# Side-chain edits in a minibinder against a cyclic nucleotide-binding domain protein

The target was a cyclic nucleotide-binding domain-containing protein from Alphaproteobacteria. Its site consisted of helices and adjoining loops bearing both nonpolar and charged side chains.

Target sequence: MIPADLAARALALGVHPPFDRLSAAELLLVARYFRRRVHAPGEIVLPAGQVAERLMVVMDGTALVADGPASSVFDAASTLFGLPIRADYRAGPDGAEILSLARPHLFTLARECPDFIVGFLSFEAGSA

Starting binder sequence: SRIEEYRRNFEETWAELIRELREGGRELGRDPARTARHVEILREQQEPLFERILRNNADYDAQ

The predicted pose of the binder on its target:
């Protein structure tokens, strides 16, 4: 039996490009490494000045950066290259449900689910 | 320079991702041709992604 919490994370991820191209088995594998948090409206999700330790994926609600809309995936530059975060990321006025992935797990998933890593990084390169 | 530091950090991250792809393929018995294709895709995407990130963050050098 698949744990209900794990299944819910996999389903939530599978709605978002590029994760929507993964098989159900791949989504379940990947979802093990994501942590879910619900953020209250206005709550700081990633503070300015720090390097992001986790990649954030907005599943529901919105995120804001410097009072404007944030990408649904953030902060890839900080997580991948160690650039300091330029401005606070906050949950929007209706809050945000966020799945997050610790930076070391990017490397774990390159080992365990290469289709995820290749698909994600190709999507990030192409989504400019 | 700051740009050289960003490039070095990026290249180290990419090298580690490629290393994990190769090691995972060996340890888990994946098709070597498939692993090679994954590595090739990442190498092809490396410069476009770096250039996009650098362009979007040009003010880091301006202070």

The binder had two helices and 63 residues, so every residue numbered above 63 here belongs to the target. All structures and binding changes were computed, not measured. Each mutant was made from, and compared with, the incumbent, the best design up to that point.

## Trp14Gly and Gly24Tyr

The first mutant had glycine in place of Trp14 and tyrosine in place of Gly24, both in helix 1. Trp14 had rested on target Leu121, while Gly24 had grazed Arg111. In simulations of the complex, the mutant bound far less favorably than the incumbent. It could not be placed reliably on the target. Glycine may have left a cavity and loosened the helix, or tyrosine may have lacked room.

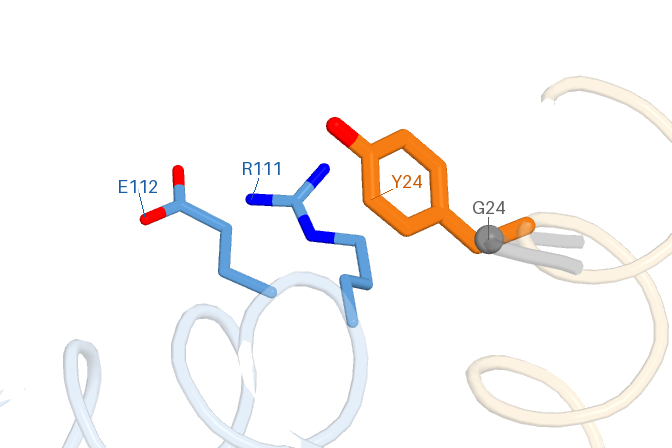
Tyrosine in place of Gly24 near target Arg111 and Glu112, with the old residue gray, the new one orange and the target's residues blue. Only one of the repeated predictions is pictured each time, with dashes for its possible hydrogen bonds; some don't hold up in repeat predictions, and the text doesn't count them.

## Ile41Val and Ile53Leu

Helix 2 received valine in place of Ile41, which had touched target Val118, and leucine in place of Ile53, which had touched Ala77 and Phe81. Predicted binding was preserved, and the incumbent stayed. Both new residues kept the same partners, suggesting tolerance for similar aliphatic shapes.

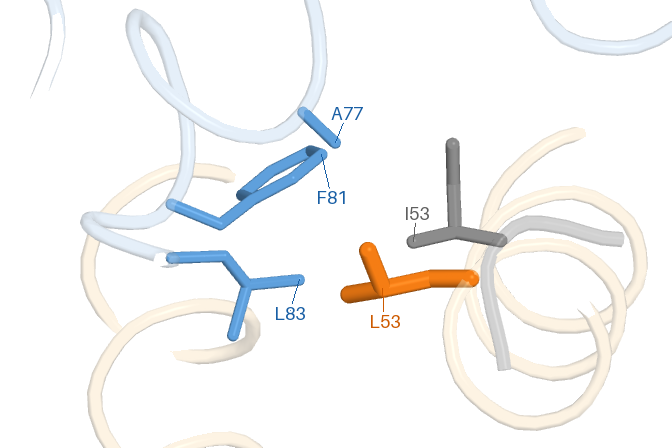
Leucine in place of Ile53, with target Ala77, Phe81 and Leu83.

## Ile53Met

Methionine in place of Ile53 again changed the residue facing target Ala77 and Phe81. The modelled interaction was undisturbed, and the edit was not kept. The flexible side chain also reached Ala76, apparently to little benefit.

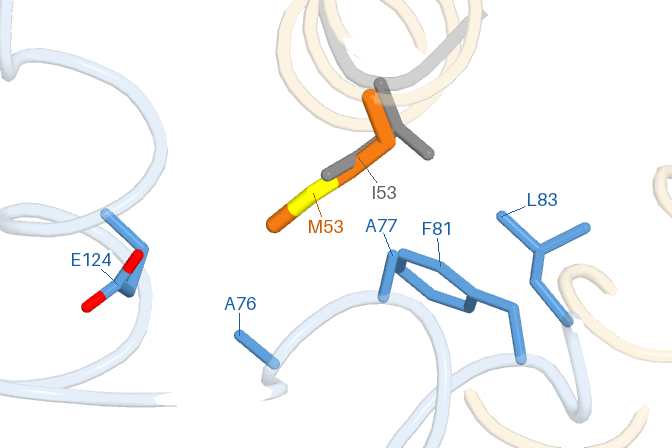
Methionine in place of Ile53, with target Ala76, Ala77 and Phe81.

## Thr13Ile and Asp59Glu

This mutant had isoleucine in place of Thr13 and glutamate in place of Asp59. In helix 1, Thr13 had hydrogen-bonded to target Arg103 and the Leu80 backbone while touching Phe107. In helix 2, Asp59 had formed a salt bridge with Arg86. The mutant was predicted to bind far less favorably, and no dependable pose emerged. Isoleucine lacks threonine's hydroxyl and may have crowded its polar partners, although the longer acid could have contributed.

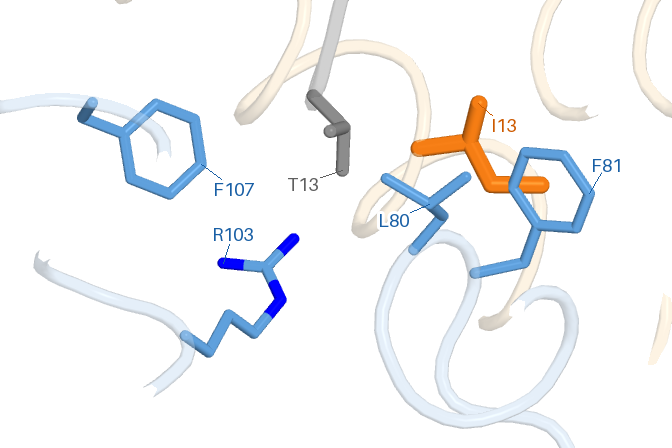
Isoleucine in place of Thr13, laid onto the incumbent's pose, with target Leu80, Phe81, Arg103 and Phe107.

## Glu4Asp and Thr13Gly

Helix 1 received aspartate in place of Glu4, which had no stable target contact, and glycine in place of the hydrogen-bonding Thr13. Computed binding was impaired. Asp4 found no partner, and Gly13 only brushed target Phe81 and Phe107. Lost contacts could have mattered, as could the lower helix propensity of both new residues.

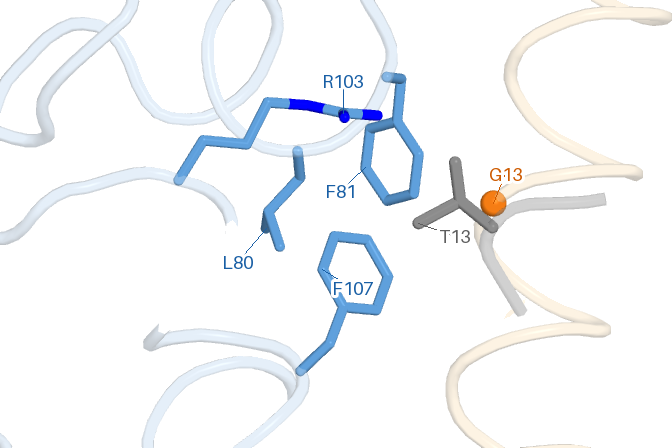
Glycine in place of Thr13, with target Leu80, Phe81, Arg103 and Phe107.

## Gln45Asn

Asparagine in place of Gln45 shortened a helix 2 residue that lay against target Ser122 and Ala125. The predicted interaction was undisturbed, leaving the starting design as the incumbent. Asn45 still touched Ala125 and gained a hydrogen bond to Ser122, which perhaps only replaced bonds to water.

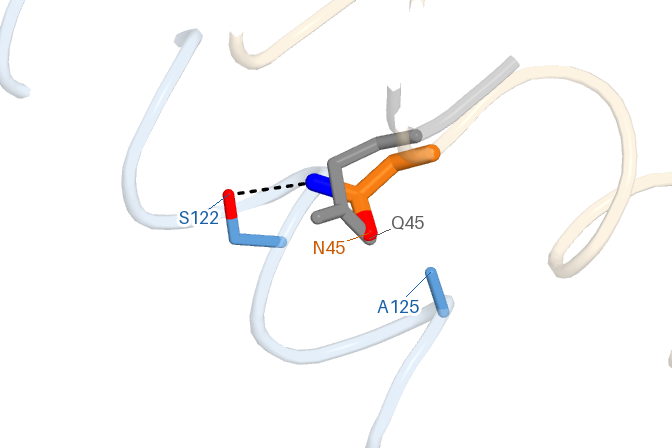
Asparagine in place of Gln45, with target Ser122 and Ala125.

## Leu21Phe and Arg30Asp

Phenylalanine in place of Leu21, in helix 1, accompanied aspartate in place of Arg30, in the binder's loop. Both old residues had touched target Pro114, and Arg30 had hydrogen-bonded to the backbone of Arg111 and Glu112. In simulations, the mutant bound far less favorably. Phe21 spread across Ala110, Pro114, Ile117 and Val118, but Asp30 lost hold of the target. Aspartate cannot donate arginine's hydrogen bonds, and the ring may also have been too bulky.

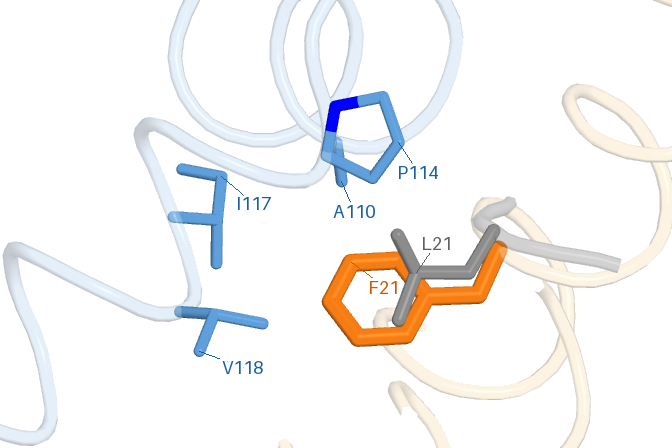
Phenylalanine in place of Leu21, with target Ala110, Pro114, Ile117 and Val118.

## Asn9Ser and Arg30Thr

This mutant had serine in place of Asn9, which had grazed target Phe81 from helix 1, and threonine in place of Arg30, which had held the target backbone. Predicted binding was impaired. Ser9 gained a hydrogen bond to the Phe81 backbone, while Thr30 made no lasting contact. Both mutants lacking Arg30 thus did poorly, suggesting a need for its long reach, though neither isolated the position.

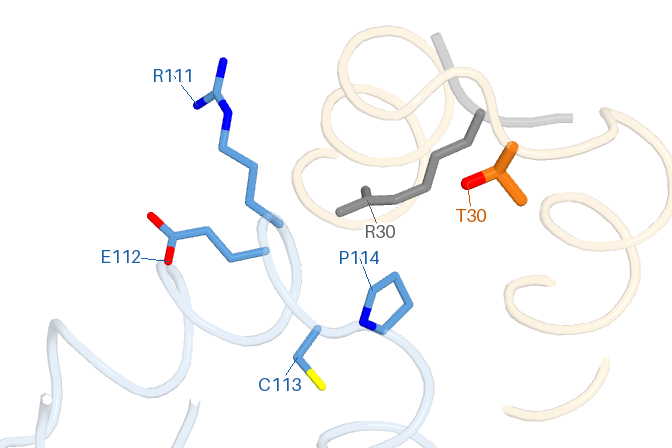
Threonine in place of Arg30, with target Arg111, Glu112, Cys113 and Pro114.

## Leu21Val and Gln45Asn

Valine in place of Leu21, which had touched target Pro114, was combined with asparagine in place of Gln45, which had touched Ser122 and Ala125. The modelled interaction was reinforced, and this mutant became the incumbent. Val21 met both Ala110 and Pro114, and Asn45 again hydrogen-bonded to Ser122. Because asparagine alone had been neutral, the gain probably came from valine's compact fit, alone or together with Asn45.

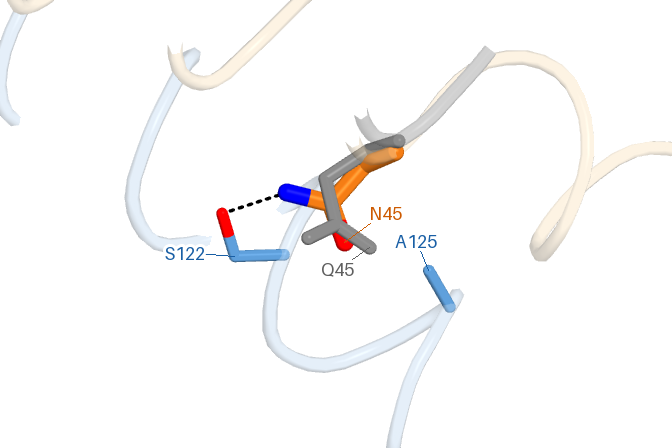
Asparagine in place of Gln45 in the double mutant, with target Ser122 and Ala125.

## Leu17Ile and Glu23Arg

Helix 1 received isoleucine in place of Leu17, which had rested on target Phe107, and arginine in place of Glu23, which had formed a salt bridge with Arg111. Computed binding was improved, and both edits were carried forward. Ile17 reached Ile117 and Leu121 as well as Phe107. Arg23 lay against the like-charged Arg111, and binder Glu27 also lost its bridge to that residue. Broader nonpolar packing plausibly outweighed the poorer charge pairing, but the edits were not tested separately.

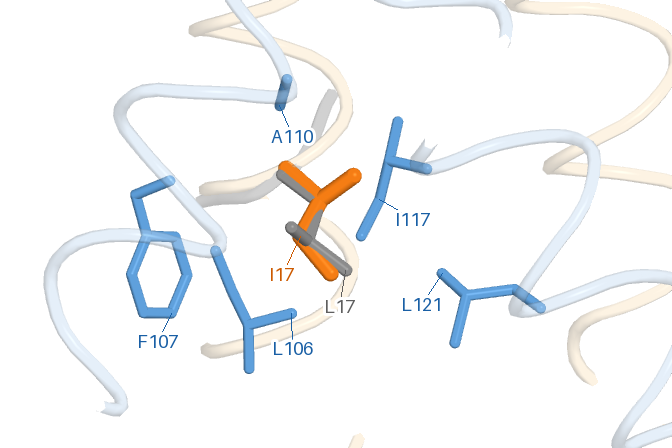
Isoleucine in place of Leu17, with target Phe107, Ile117 and Leu121.

## Glu16Tyr

Tyrosine in place of Glu16 changed a helix 1 residue that leaned on target Phe107. In simulations, the mutant bound about as favorably as the incumbent, which was retained. Tyr16 touched Phe107 while binder Glu20 ceased to, so one contact may simply have replaced another.

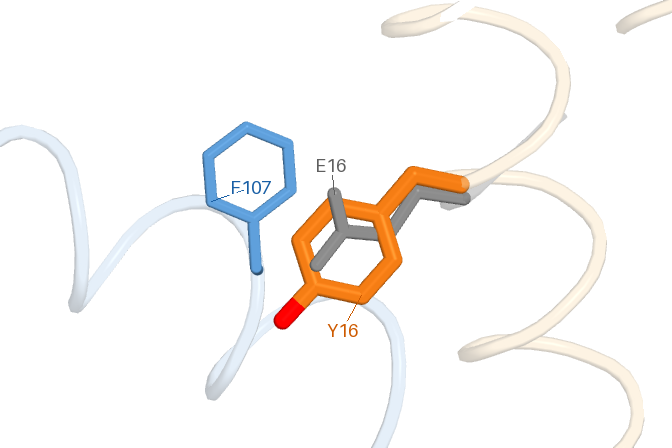
Tyrosine in place of Glu16, with target Phe107.

## Arg34Lys and Tyr60Trp

Helix 2 received lysine in place of Arg34 and tryptophan in place of Tyr60. Arg34 had formed a salt bridge with target Asp115, while Tyr60 had touched Leu83, Pro84 and Arg86 and hydrogen-bonded to the Pro84 backbone. Predicted binding was preserved, and neither edit was kept. Lys34 had no steady partner and Trp60 retained only Leu83, suggesting that the lost contacts contributed little.

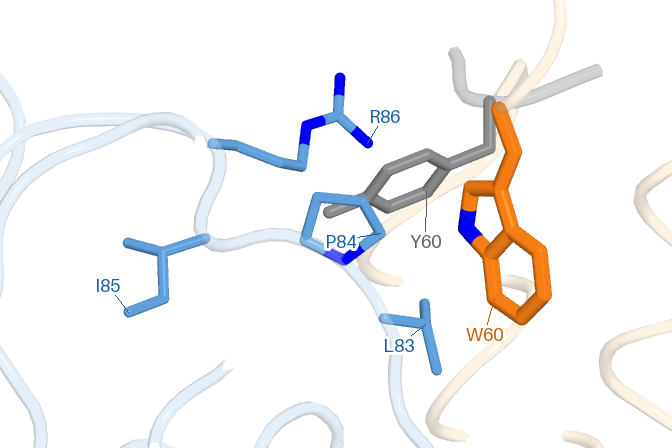
Tryptophan in place of Tyr60, with target Leu83, Pro84, Ile85 and Arg86.

## Asp61Phe

Phenylalanine in place of Asp61 changed a residue near the end of helix 2 that had no stable target contact. The modelled interaction was reinforced, making this mutant the incumbent. Phe61 settled on target Leu83, which binder Tyr60 no longer touched. Binder Asn57 gained a hydrogen bond to Arg86, and Thr13 packed against Leu80. The ring probably helped by covering a nonpolar side chain that aspartate was ill suited to meet.

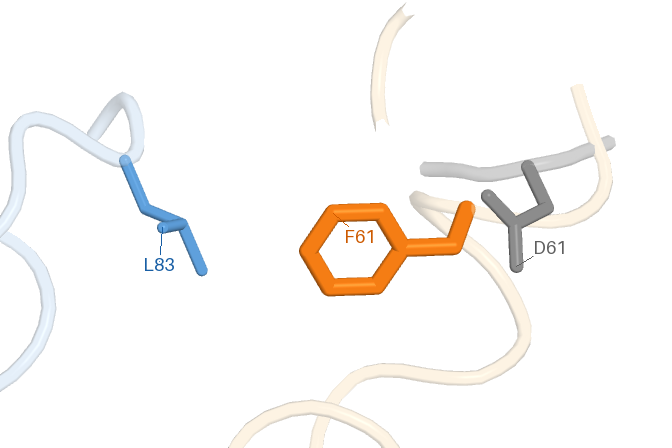
Phenylalanine in place of Asp61, with target Leu83.

## Phe10Leu and Arg34Asn

This mutant had leucine in place of Phe10, which had met target Phe81 from helix 1, and asparagine in place of Arg34, the partner of Asp115. It was predicted to bind about as favorably as the incumbent and was not adopted. Leu10 still met Phe81, so a ring seemed unnecessary there, and Asn34 did not engage the target.

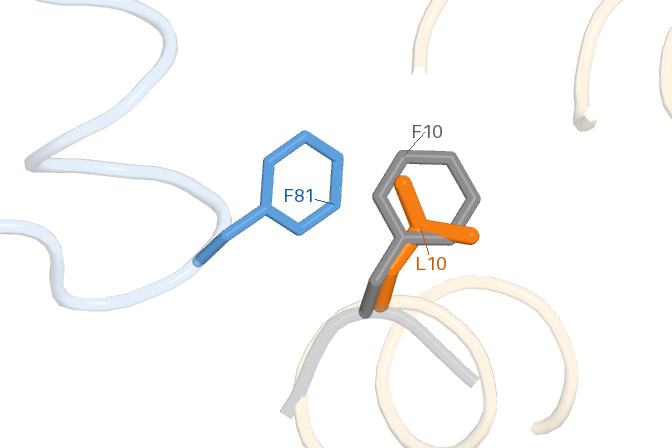
Leucine in place of Phe10, with target Phe81.

## Arg23Met and Asn45Arg

Methionine in place of Arg23 accompanied arginine in place of Asn45. Arg23 had lain against target Arg111, while Asn45 had hydrogen-bonded to Ser122 and Ser127 and touched Ala125. Computed binding was preserved, and the incumbent stayed. Met23 removed the like charge but scarcely reached Arg111, and Arg45 kept Ser122 and Ala125 but lost Ser127. Small gains and losses may have cancelled.

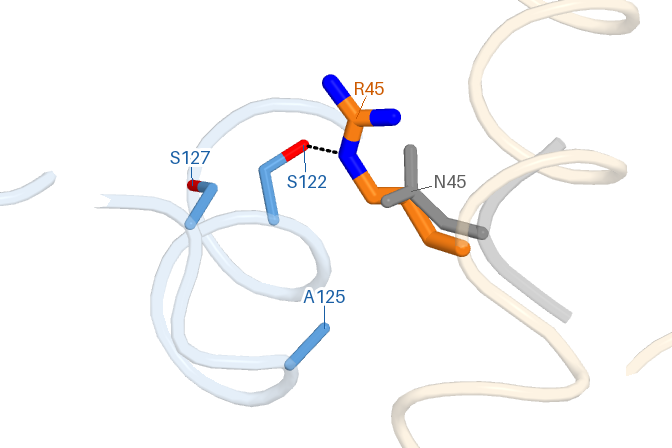
Arginine in place of Asn45, with target Ser122, Ala125 and Ser127.

## Arg34Ala

Alanine in place of Arg34 altered only the residue paired with target Asp115. The predicted interaction was undisturbed, and the edit was not kept. Ala34 made no lasting contact, which, with the lysine and asparagine results, implied a dispensable salt bridge.

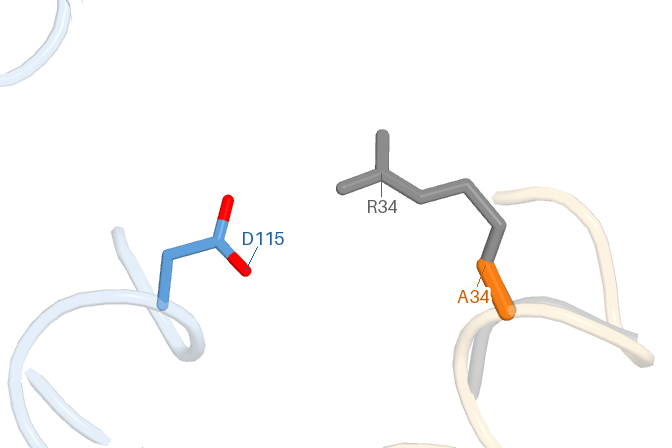
Alanine in place of Arg34, with target Asp115.

## Thr13Gly

Glycine in place of Thr13 now came alone. Threonine had touched target Leu80, Phe81 and Phe107 and hydrogen-bonded to Arg103 and the Leu80 backbone. In simulations, the mutant bound about as favorably as the incumbent, which remained. Gly13 merely grazed Phe81 and Phe107, so the contacts did not explain the result. The earlier loss may have involved Asp4, or the edits adopted since may have reduced reliance on threonine.

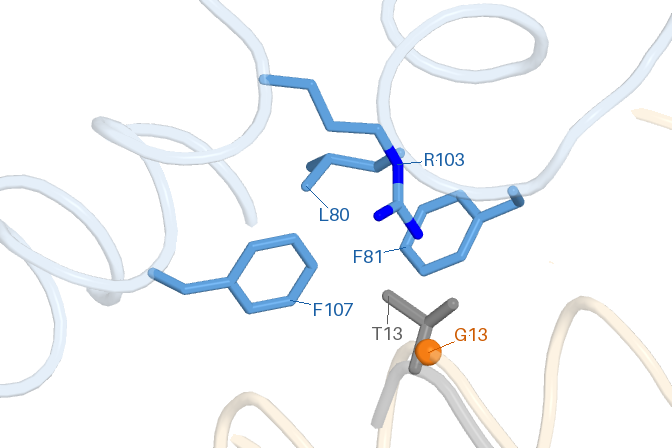
Glycine in place of Thr13 as a single edit, with target Leu80, Phe81, Arg103 and Phe107.

## Ile17Ser

Serine in place of Ile17 changed the residue lying against target Phe107, Ile117 and Leu121. Predicted binding was impaired. Ser17 only skimmed Phe107 and Ala110, and binder Thr13 lost its contacts with Leu80. The small polar side chain probably left this hydrophobic patch poorly filled.

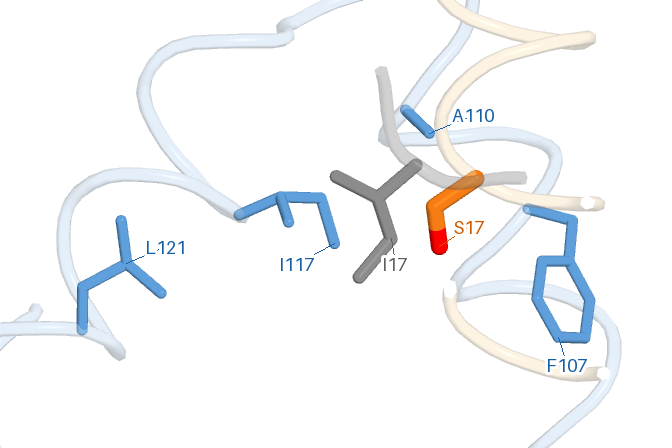
Serine in place of Ile17, with target Phe107, Ala110, Ile117 and Leu121.

## The final design and the target's preferences

The best design carried isoleucine in place of Leu17, valine in place of Leu21, arginine in place of Glu23, asparagine in place of Gln45 and phenylalanine in place of Asp61. It was predicted to bind far more favorably than the starting design, with a confidently modelled interface.

Final binder sequence: SRIEEYRRNFEETWAEIIREVRRGGRELGRDPARTARHVEILRENQEPLFERILRNNADYFAQ

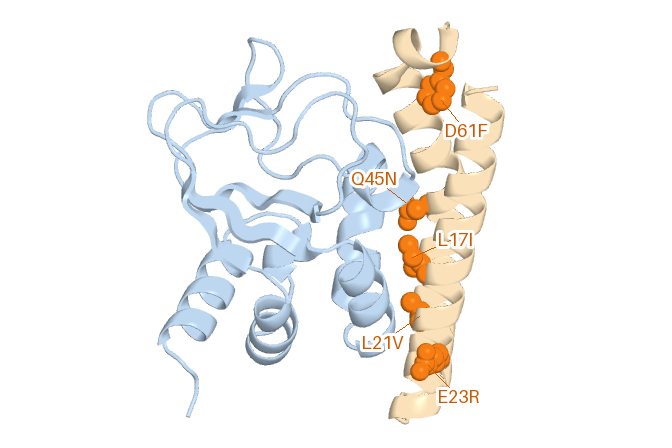
The final complex, with the target pale blue, the binder pale orange and the side chains that differ from the start as orange spheres.

The predictions favored nonpolar side chains fitted to the target's hydrophobic surface: isoleucine at binder position 17 against Phe107, Ile117 and Leu121, compact valine at 21 against Ala110 and Pro114, and phenylalanine at 61 against Leu83. On the evidence of paired edits only, they also favored keeping the large ring of Trp14 and the backbone hydrogen bonds made by Arg30.

Binder positions 10, 16, 23, 34, 41, 45, 53 and 60 tolerated the replacements tried, and the salt bridge to target Asp115 appeared optional. Threonine remained the cautious choice at 13, although glycine was tolerated in the final background. The predictions disfavored a small polar residue at 17. Less certainly, since each came with another edit, they argued against isoleucine at 13, glycine at 14, aromatic bulk at 21 or 24, a short side chain at 30 and glutamate at 59.